# Designing a minibinder for an acyl-CoA thioester hydrolase

An exposed β-strand poses a double chemical problem: its backbone needs hydrogen-bond partners, while its side chains present different surfaces above and below the sheet. At this site on an acyl-CoA thioester hydrolase from Actinomycetes, one face carries charged groups and the other carries valines and tyrosines.

Target sequence: MDGETAYVPAGFSQELVVQWSDTDAAGHHHHTAIARFAEATEAAWMRALALPDYFGRAPRVRYEVDYLDRLFFGQSVRVTLRITHVGTSSLHFAFEVWALDDQGDPTVRAAAGKYVTVHASDATSSASPWPPLWRERLTAAADAPR

Starting 90-residue minibinder: MEERLLRELEEAAEKAERALRAGRGTEVEFRIHDPESNRSHWIAVLFSNAPRGYRVRVMVDGRLVLSVVTSDVRAVVREMRRRVLEEIRR

Co-folded model of the target and the binder:
Amino acid sequence: MDGETAYVPAGFSQELVVQWSDTDAAGHHHHTAIARFAEATEAAWMRALALPDYFGRAPRVRYEVDYLDRLFFGQSVRVTLRITHVGTSSLHFAFEVWALDDQGDPTVRAAAGKYVTVHASDATSSASPWPPLWRERLTAAADAPR
Amino acid sequence: MEERLLRELEEAAEKAERALRAGRGTEVEFRIHDPESNRSHWIAVLFSNAPRGYRVRVMVDGRLVLSVVTSDVRAVVREMRRRVLEEIRR
């Protein structure tokens, strides 16, 4: 095992590639790219938890990110995502985005942040409690060993 | 709404001071609900270093409503709130 000594263990990770649409005219990543990476990783995680209906019923209500280094078109990144708190109607996430070299090893941390989603049964609802089965799976995912 | 918006912007500026002094750009986004229209709005505040200070950009529902360079991000909070409220009420 030669490649993962530099980043925090996560509840879920995936690799993505910086797309041309993620960059500005100078070839540096656009500020919206980091949010897209986090959302794609959240969706993948919820599918792995067998909660496919989550996406669309858990709008983001807060998002914070620190930009630590630049990313460029065509770079591979690893996104790590963990649930830091399961509330009655909310989920709190922390994430990091790491640039990878040609060997797949993390090189620099490009971004770190946190965000909150809330359960909404439809687009016009205020926050409502998570369904009991969802809460059970989300809590187990939050408690999983590193 | 107006008081919660002020609190959120003050907290964002406070977070940003630490990040900016460390040379890091930072961003805070949040949803705010307007009970008069029964509509929610997405507010984004982007902070970055610039050659002569700190750049602050504020967006409401993806539309840029403020872009300034300042030596003190906290001093801009009231203007941020004014521009956000103006846009929400348009």

All structures and binding changes here are computed predictions, not experimental observations.

The binder's first strand pairs with the target strand running from V61 to Y67. Its first helix meets the charged face (target R62, E64 and D66), and its second strand adds packing through W42 and L46. Each mutant is made from, and compared with, the best design so far, called the parent sequence. Residues belong to the binder unless marked as the target's.

## G25->S and E29->A

Q: Does the G25->S, E29->A mutant bind more or less avidly than the parent sequence?

A: Far more avidly, the prediction says. Both first-strand positions keep their backbone hydrogen bonds, and S25 adds packing against target Y67. A29 gives up glutamate's packing against target Y63, while W42 now reaches that ring and L46 reaches target Y67. E27 loses its packing with target V65. Alanine may let the second strand settle closer, though neither mutation is tested alone. Both are carried forward.

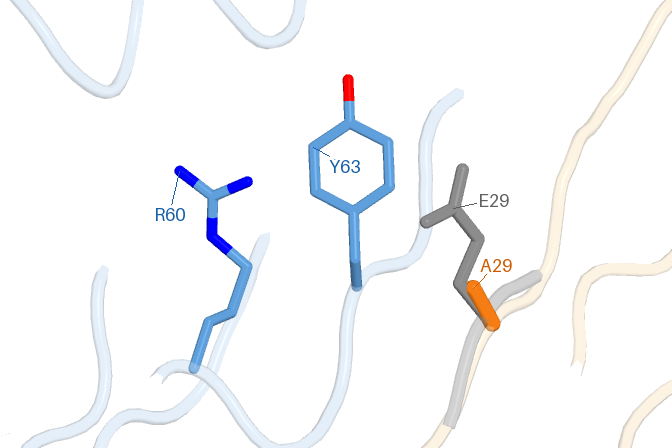
E29->A near target R60 and Y63, with the old side chain gray, the new one orange and target residues blue. Dashes in these pictures mark polar contacts in a single prediction; only those that persist from model to model count as bonds in the text.

## T26->I and F30->Y

Q: Is binding enhanced by T26->I with F30->Y?

A: No, predicted binding is essentially unaltered. In the first strand, T26 hydrogen-bonds to target D66 and the backbone of target V65, whereas isoleucine, lacking a hydroxyl, only grazes them. Y30 rests against target R62 more fully than phenylalanine does, but V28 loses its packing with target E64. Gains and losses may cancel, or each may be small. The parent sequence stays.

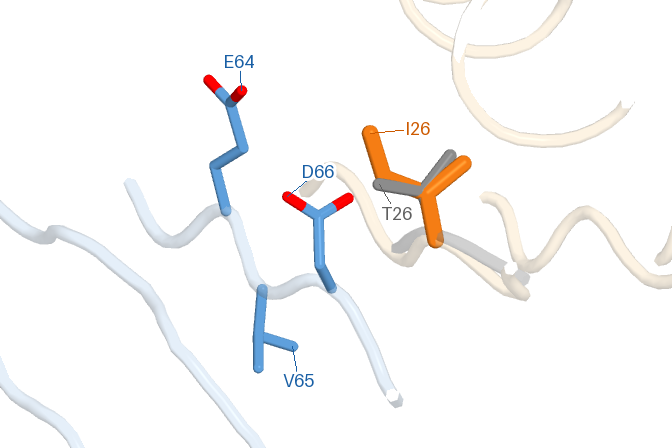
T26->I beside target E64, V65 and D66.

## S25->M and A29->F

Q: Should I expect S25->M with A29->F to leave binding intact, or change it?

A: Expect a large change for the worse. The small parent residues pair through their backbones with target Y67 and Y63, but the mutant cannot be placed reliably. Bulky side chains plausibly crowd the paired strands. Neither mutation is kept.

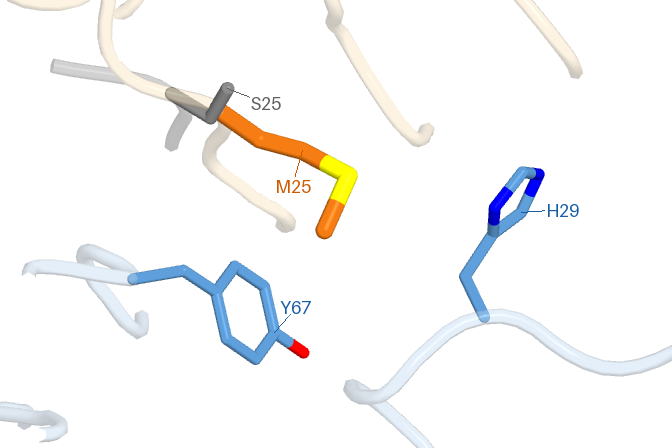
S25->M with target H29 and Y67.

## T26->I and R31->V

Q: Does combining T26->I with R31->V make binding more or less avid?

A: It is about equally avid in the model. I26 again forfeits threonine's hydrogen bonds. Further along the strand, V31 loses arginine's hydrogen bond to the backbone of target R60 but preserves pairing and packing with target V61, as befits a strand-favoring residue. Elsewhere, R57 gains contact with target H28. Arginine seems dispensable at position 31, and the parent sequence stands.

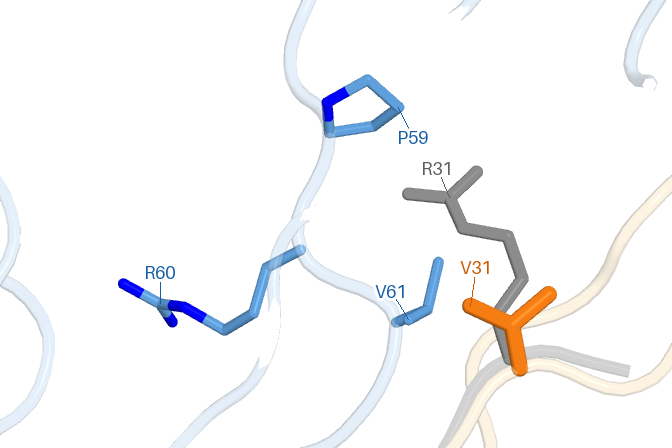
R31->V beside target P59, R60 and V61.

## K15->Y and T26->I

Q: Do K15->Y and T26->I enhance binding?

A: No, computed binding is diminished. K15, in the first helix, lies against target E64; tyrosine instead hydrogen-bonds to target D66. I26 touches that aspartate without hydrogen-bonding to it. Because T26->I is tolerated in the earlier pairings, suspicion falls on removing lysine's positive charge beside acidic residues. The mutant is set aside.

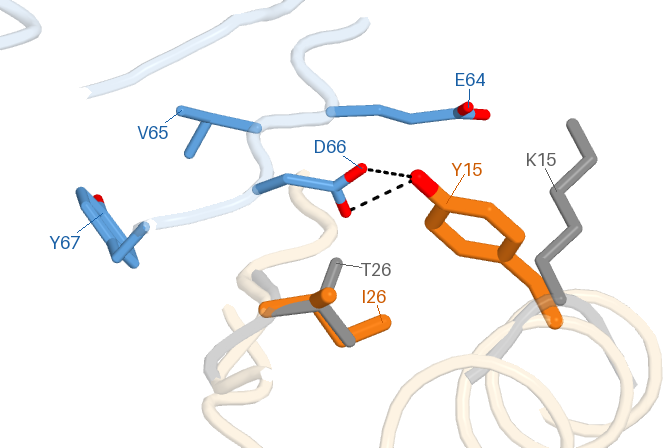
T26->I and K15->Y with target E64, V65, D66 and Y67.

## E27->K and A29->K

Q: Will E27->K with A29->K leave binding intact, or change it?

A: Change it, much for the worse, according to the prediction. In the parent sequence, first-strand E27 pairs with the backbone of target V65 and both hydrogen-bonds to and leans on target Y67. The mutant docks differently: K27 forms a salt bridge with target D105, and K29 loses the pairing with target Y63 without finding a lasting partner. Long, positive side chains appear ill-suited to the valine and tyrosine face. Neither is retained.

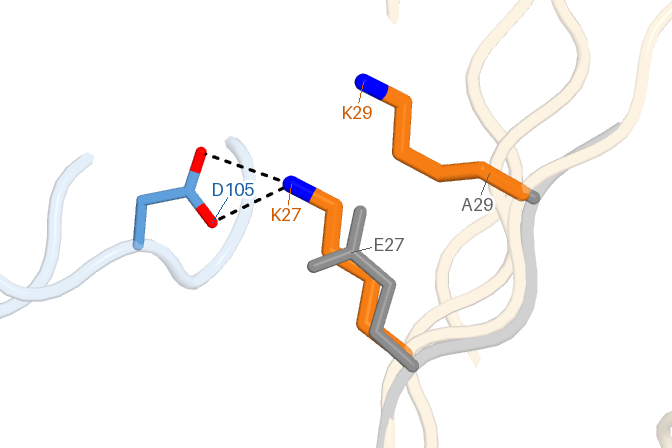
E27->K and A29->K with target D105, the old binder overlaid on the new pose.

## R4->E and E27->Q

Q: Is the R4->E, E27->Q mutant a more or less avid binder than the parent sequence?

A: Less avid, as modelled. Q27 preserves glutamate's contacts with target V65 and Y67, and position 4, in the first helix, has no persistent target contact in either form. Both mutations alter charge, but the contacts do not explain the decline. The parent sequence is unchanged.

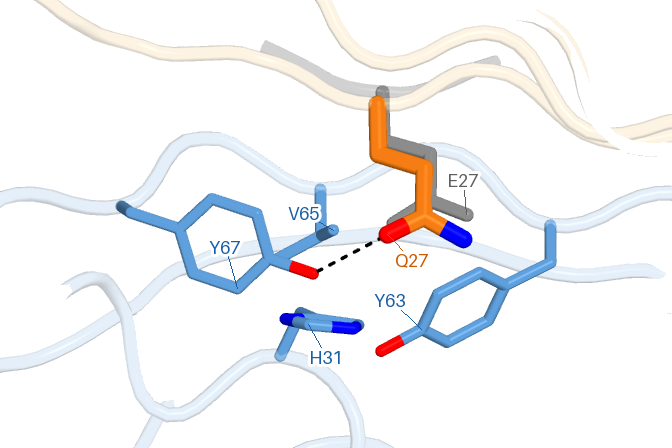
E27->Q among target H31, Y63, V65 and Y67.

## E11->D and A29->V

Q: Is binding enhanced by E11->D together with A29->V?

A: No, it is predicted to fall sharply. In the parent sequence, E11 in the first helix merely brushes target R62, while A29 pairs with target Y63. No dependable bound arrangement emerges for the mutant. Even valine may be too large at position 29, although the shorter acid at 11 could contribute. Both mutations are dropped.

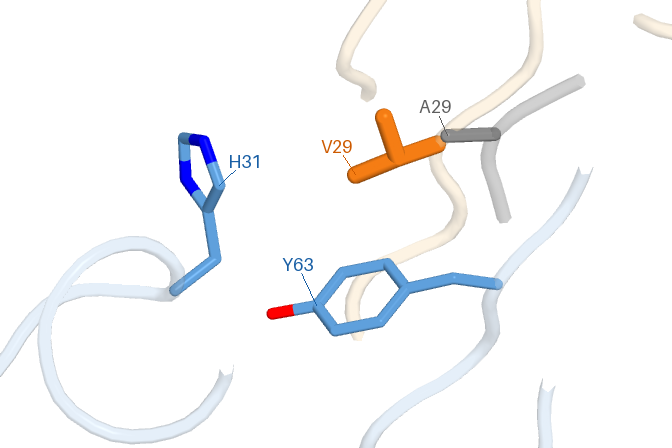
A29->V near target H31 and Y63.

## E11->Y and R82->E

Q: Should I expect E11->Y with R82->E to preserve binding, or change it?

A: Expect a change for the better. Where glutamate only skims target R62, Y11 lies against target E64 and hydrogen-bonds to it. A neutral ring bearing a hydroxyl plausibly suits this acidic neighbor better than another acid does. Position 82, in the second helix, has no stable target contact before or after, and its share is unknown. The gain comes despite R4 approaching the similarly charged target R62. Both mutations join the parent sequence.

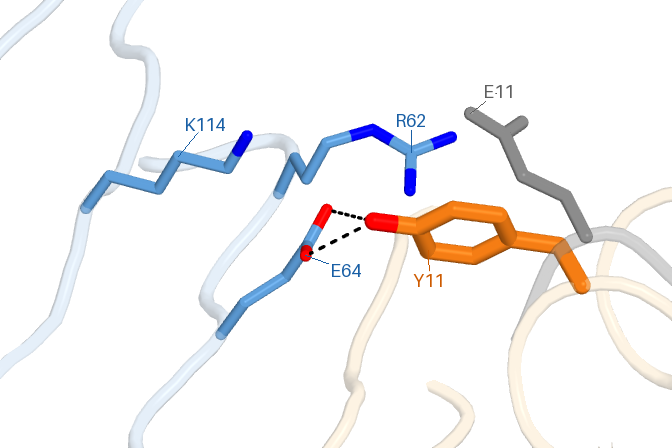
E11->Y with target R62, E64 and K114.

## K15->L and T26->D

Q: Does the K15->L, T26->D mutant bind more or less avidly?

A: Far less avidly, by prediction. In the parent sequence, target D66 receives a salt bridge from K15 and a hydrogen bond from T26. The mutant has no trustworthy placement, but removing a positive charge and adding a negative one there could turn attraction into repulsion. Neither mutation goes forward.

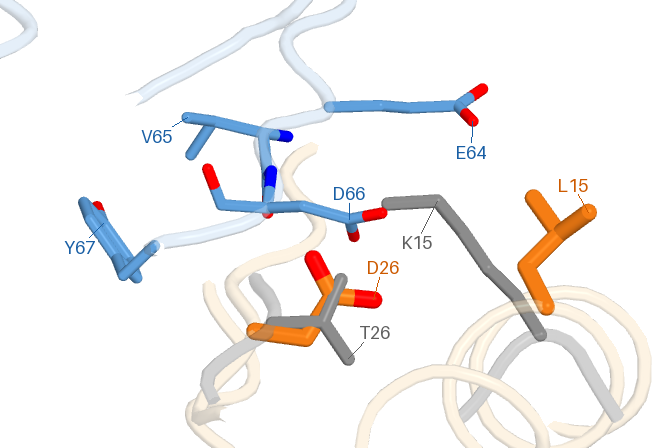
T26->D and K15->L, overlaid on the earlier design's pose, with target E64, V65, D66 and Y67.

## Y11->R and T26->H

Q: Do Y11->R and T26->H enhance binding?

A: No, modelled binding is diminished. R11 loses tyrosine's hold on target E64 and forms no lasting contact, despite its complementary charge. H26 keeps the hydrogen bonds to target V65 and D66 but loses threonine's packing. K15 and R24 both lose their salt bridges to target D66, and K15 nears the positive target K114. Either mutation could be unsettling the charged face, and the parent sequence stays.

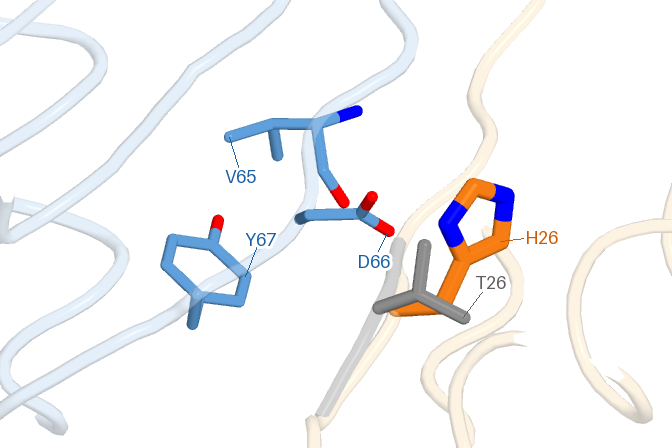
T26->H beside target V65, D66 and Y67.

## E27->A and F30->M

Q: Would E27->A with F30->M leave binding intact, or change it?

A: The computed change is large and for the worse. In the parent sequence, E27 lies against target Y63 and Y67 and hydrogen-bonds to the latter, while F30 has only glancing contact with target V61 and R62. The mutant's position is too uncertain for reading contacts, but losing the glutamate side chain seems the likelier cause. Neither mutation is adopted.

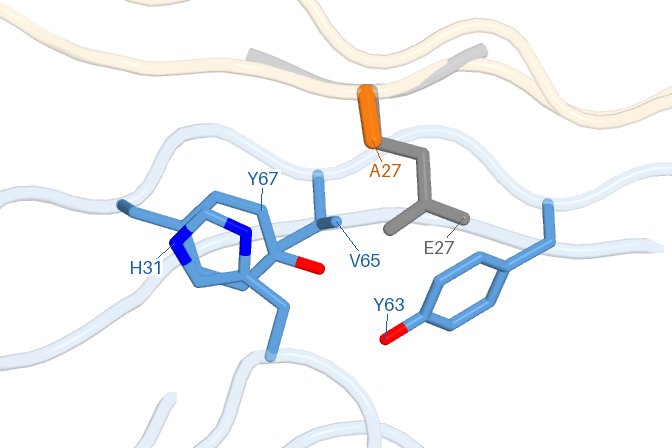
E27->A, overlaid on the earlier design's pose, with target H31, Y63, V65 and Y67.

## R24->H and S67->D

Q: With R24->H and S67->D, is binding more or less avid?

A: More avid, in the prediction. In the loop before the first strand, H24 keeps arginine's packing against target L68 but gives up its salt bridge to target D66. Binder position 67, in the fourth strand, has no consistent target contact either way. R4 no longer sits close to target R62, which may ease repulsion, but the contacts do not clearly explain the gain. Both mutations are carried forward.

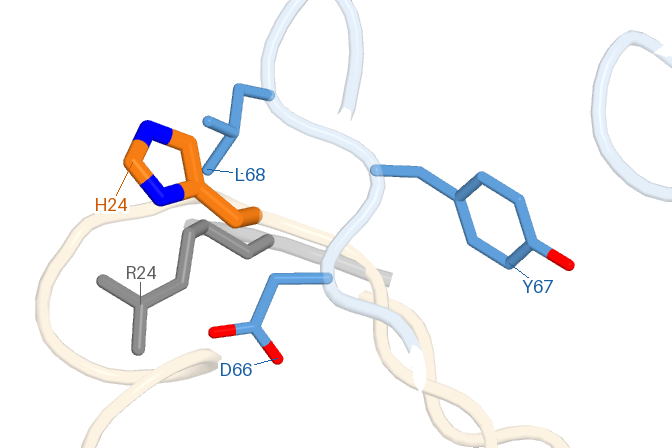
R24->H near target D66, Y67 and L68.

## T26->K and A29->M

Q: Is binding enhanced by T26->K with A29->M?

A: No, predicted binding is greatly diminished. K26 trades threonine's hydrogen bonds for a salt bridge to target D66, while K15 loses its contacts with target E64 and D66. M29 keeps the backbone pairing and adds packing against target Y63, while W42 loses contact with that ring. Each new side chain seems to displace an existing partner. The parent sequence stands.

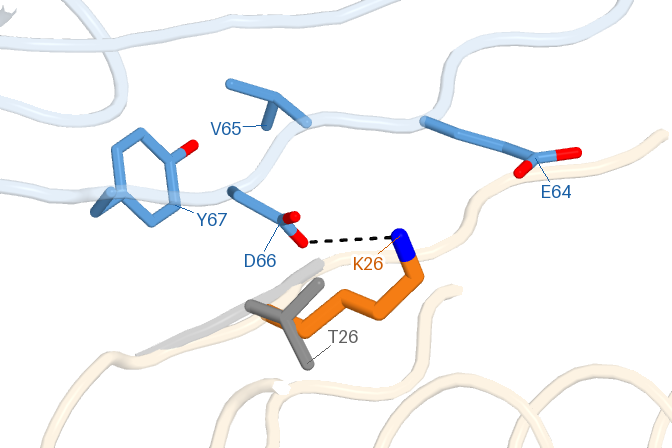
T26->K with target E64, V65, D66 and Y67.

## E27->L and A29->V

Q: Should I expect E27->L with A29->V to leave binding as it is, or change it?

A: Expect it to become much worse. Backbone pairing survives, and L27 adds packing with target Y63 and V65 while losing the hydrogen bond to target Y67. V29 also presses against target Y63. However, W42 parts from target R62 and Y63, and L46 from target Y67. Extra hydrophobic contact on the first strand may come at the second strand's expense. Neither mutation is kept.

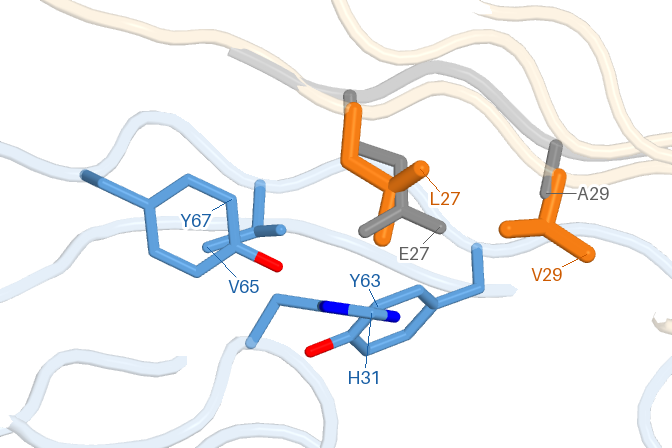
E27->L and A29->V among target H31, Y63, V65 and Y67.

## H24->W and E27->V

Q: Does the H24->W, E27->V mutant bind more or less avidly than the parent sequence?

A: Much less avidly, as computed. W24 covers target D66 as well as L68. V27 keeps its backbone pairing and touches target H31 and Y67, but cannot supply glutamate's hydrogen bond to that tyrosine. S25 and L46 both lose their packing against the same ring, suggesting that E27 helps organize this patch, though tryptophan may share the blame. The parent sequence is retained.

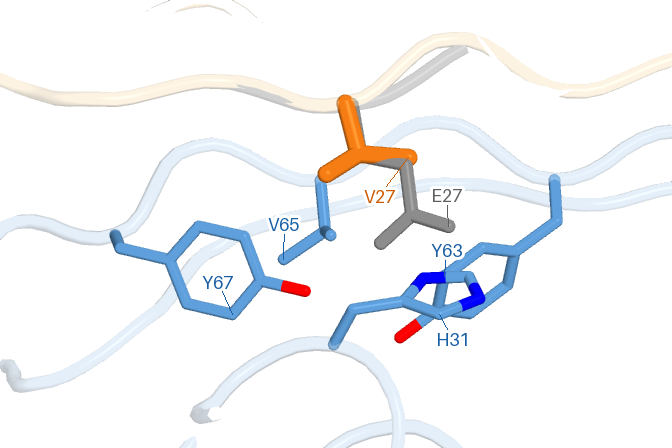
E27->V among target H31, Y63, V65 and Y67.

## What this target wants from a binder

The best design combines E11->Y, R24->H, G25->S, E29->A, S67->D and R82->E, and is predicted to bind far better than the start, with a confidently modelled interface.

Final sequence: MEERLLRELEYAAEKAERALRAGHSTEVAFRIHDPESNRSHWIAVLFSNAPRGYRVRVMVDGRLVLDVVTSDVRAVVREMRERVLEEIRR

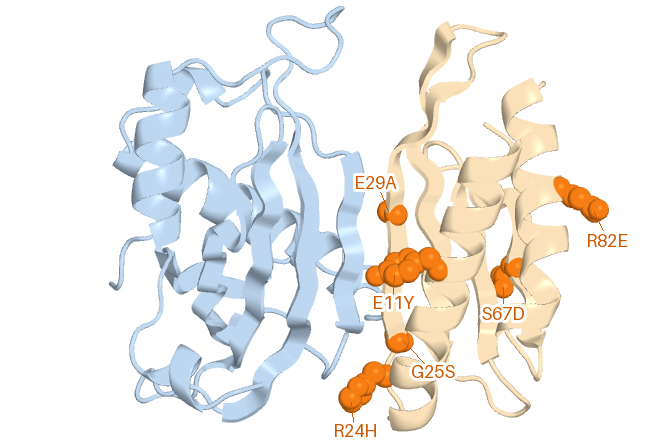
The final complex, with the target pale blue, the binder pale orange and side chains that differ from the start as orange spheres.

The predictions favor a binder strand whose backbone at positions 25, 27, 29 and 31 pairs with target Y67, V65, Y63 and V61, respectively. They favor small side chains at 25 and 29, serine and alanine, which appear to leave room for W42 and L46 to reach the target's tyrosines. Glutamate is preferred at 27, where every mutant carrying a replacement fares worse, even with glutamine.

On the charged face, the favored design sets E8 against target R62, Y11 and V28 against target E64, and K15 and T26 against target D66, with H24 resting on target L68. Isoleucine at 26, tyrosine at 30 and valine at 31 appear tolerated, without a predicted gain.

The predictions discourage enlarging A29, replacing E27, removing the charge of K15 or putting a charge at 26. Because mutations come in pairs, these single-position preferences remain inferences. Across the site, a new contact is best weighed against the contacts its neighbors lose.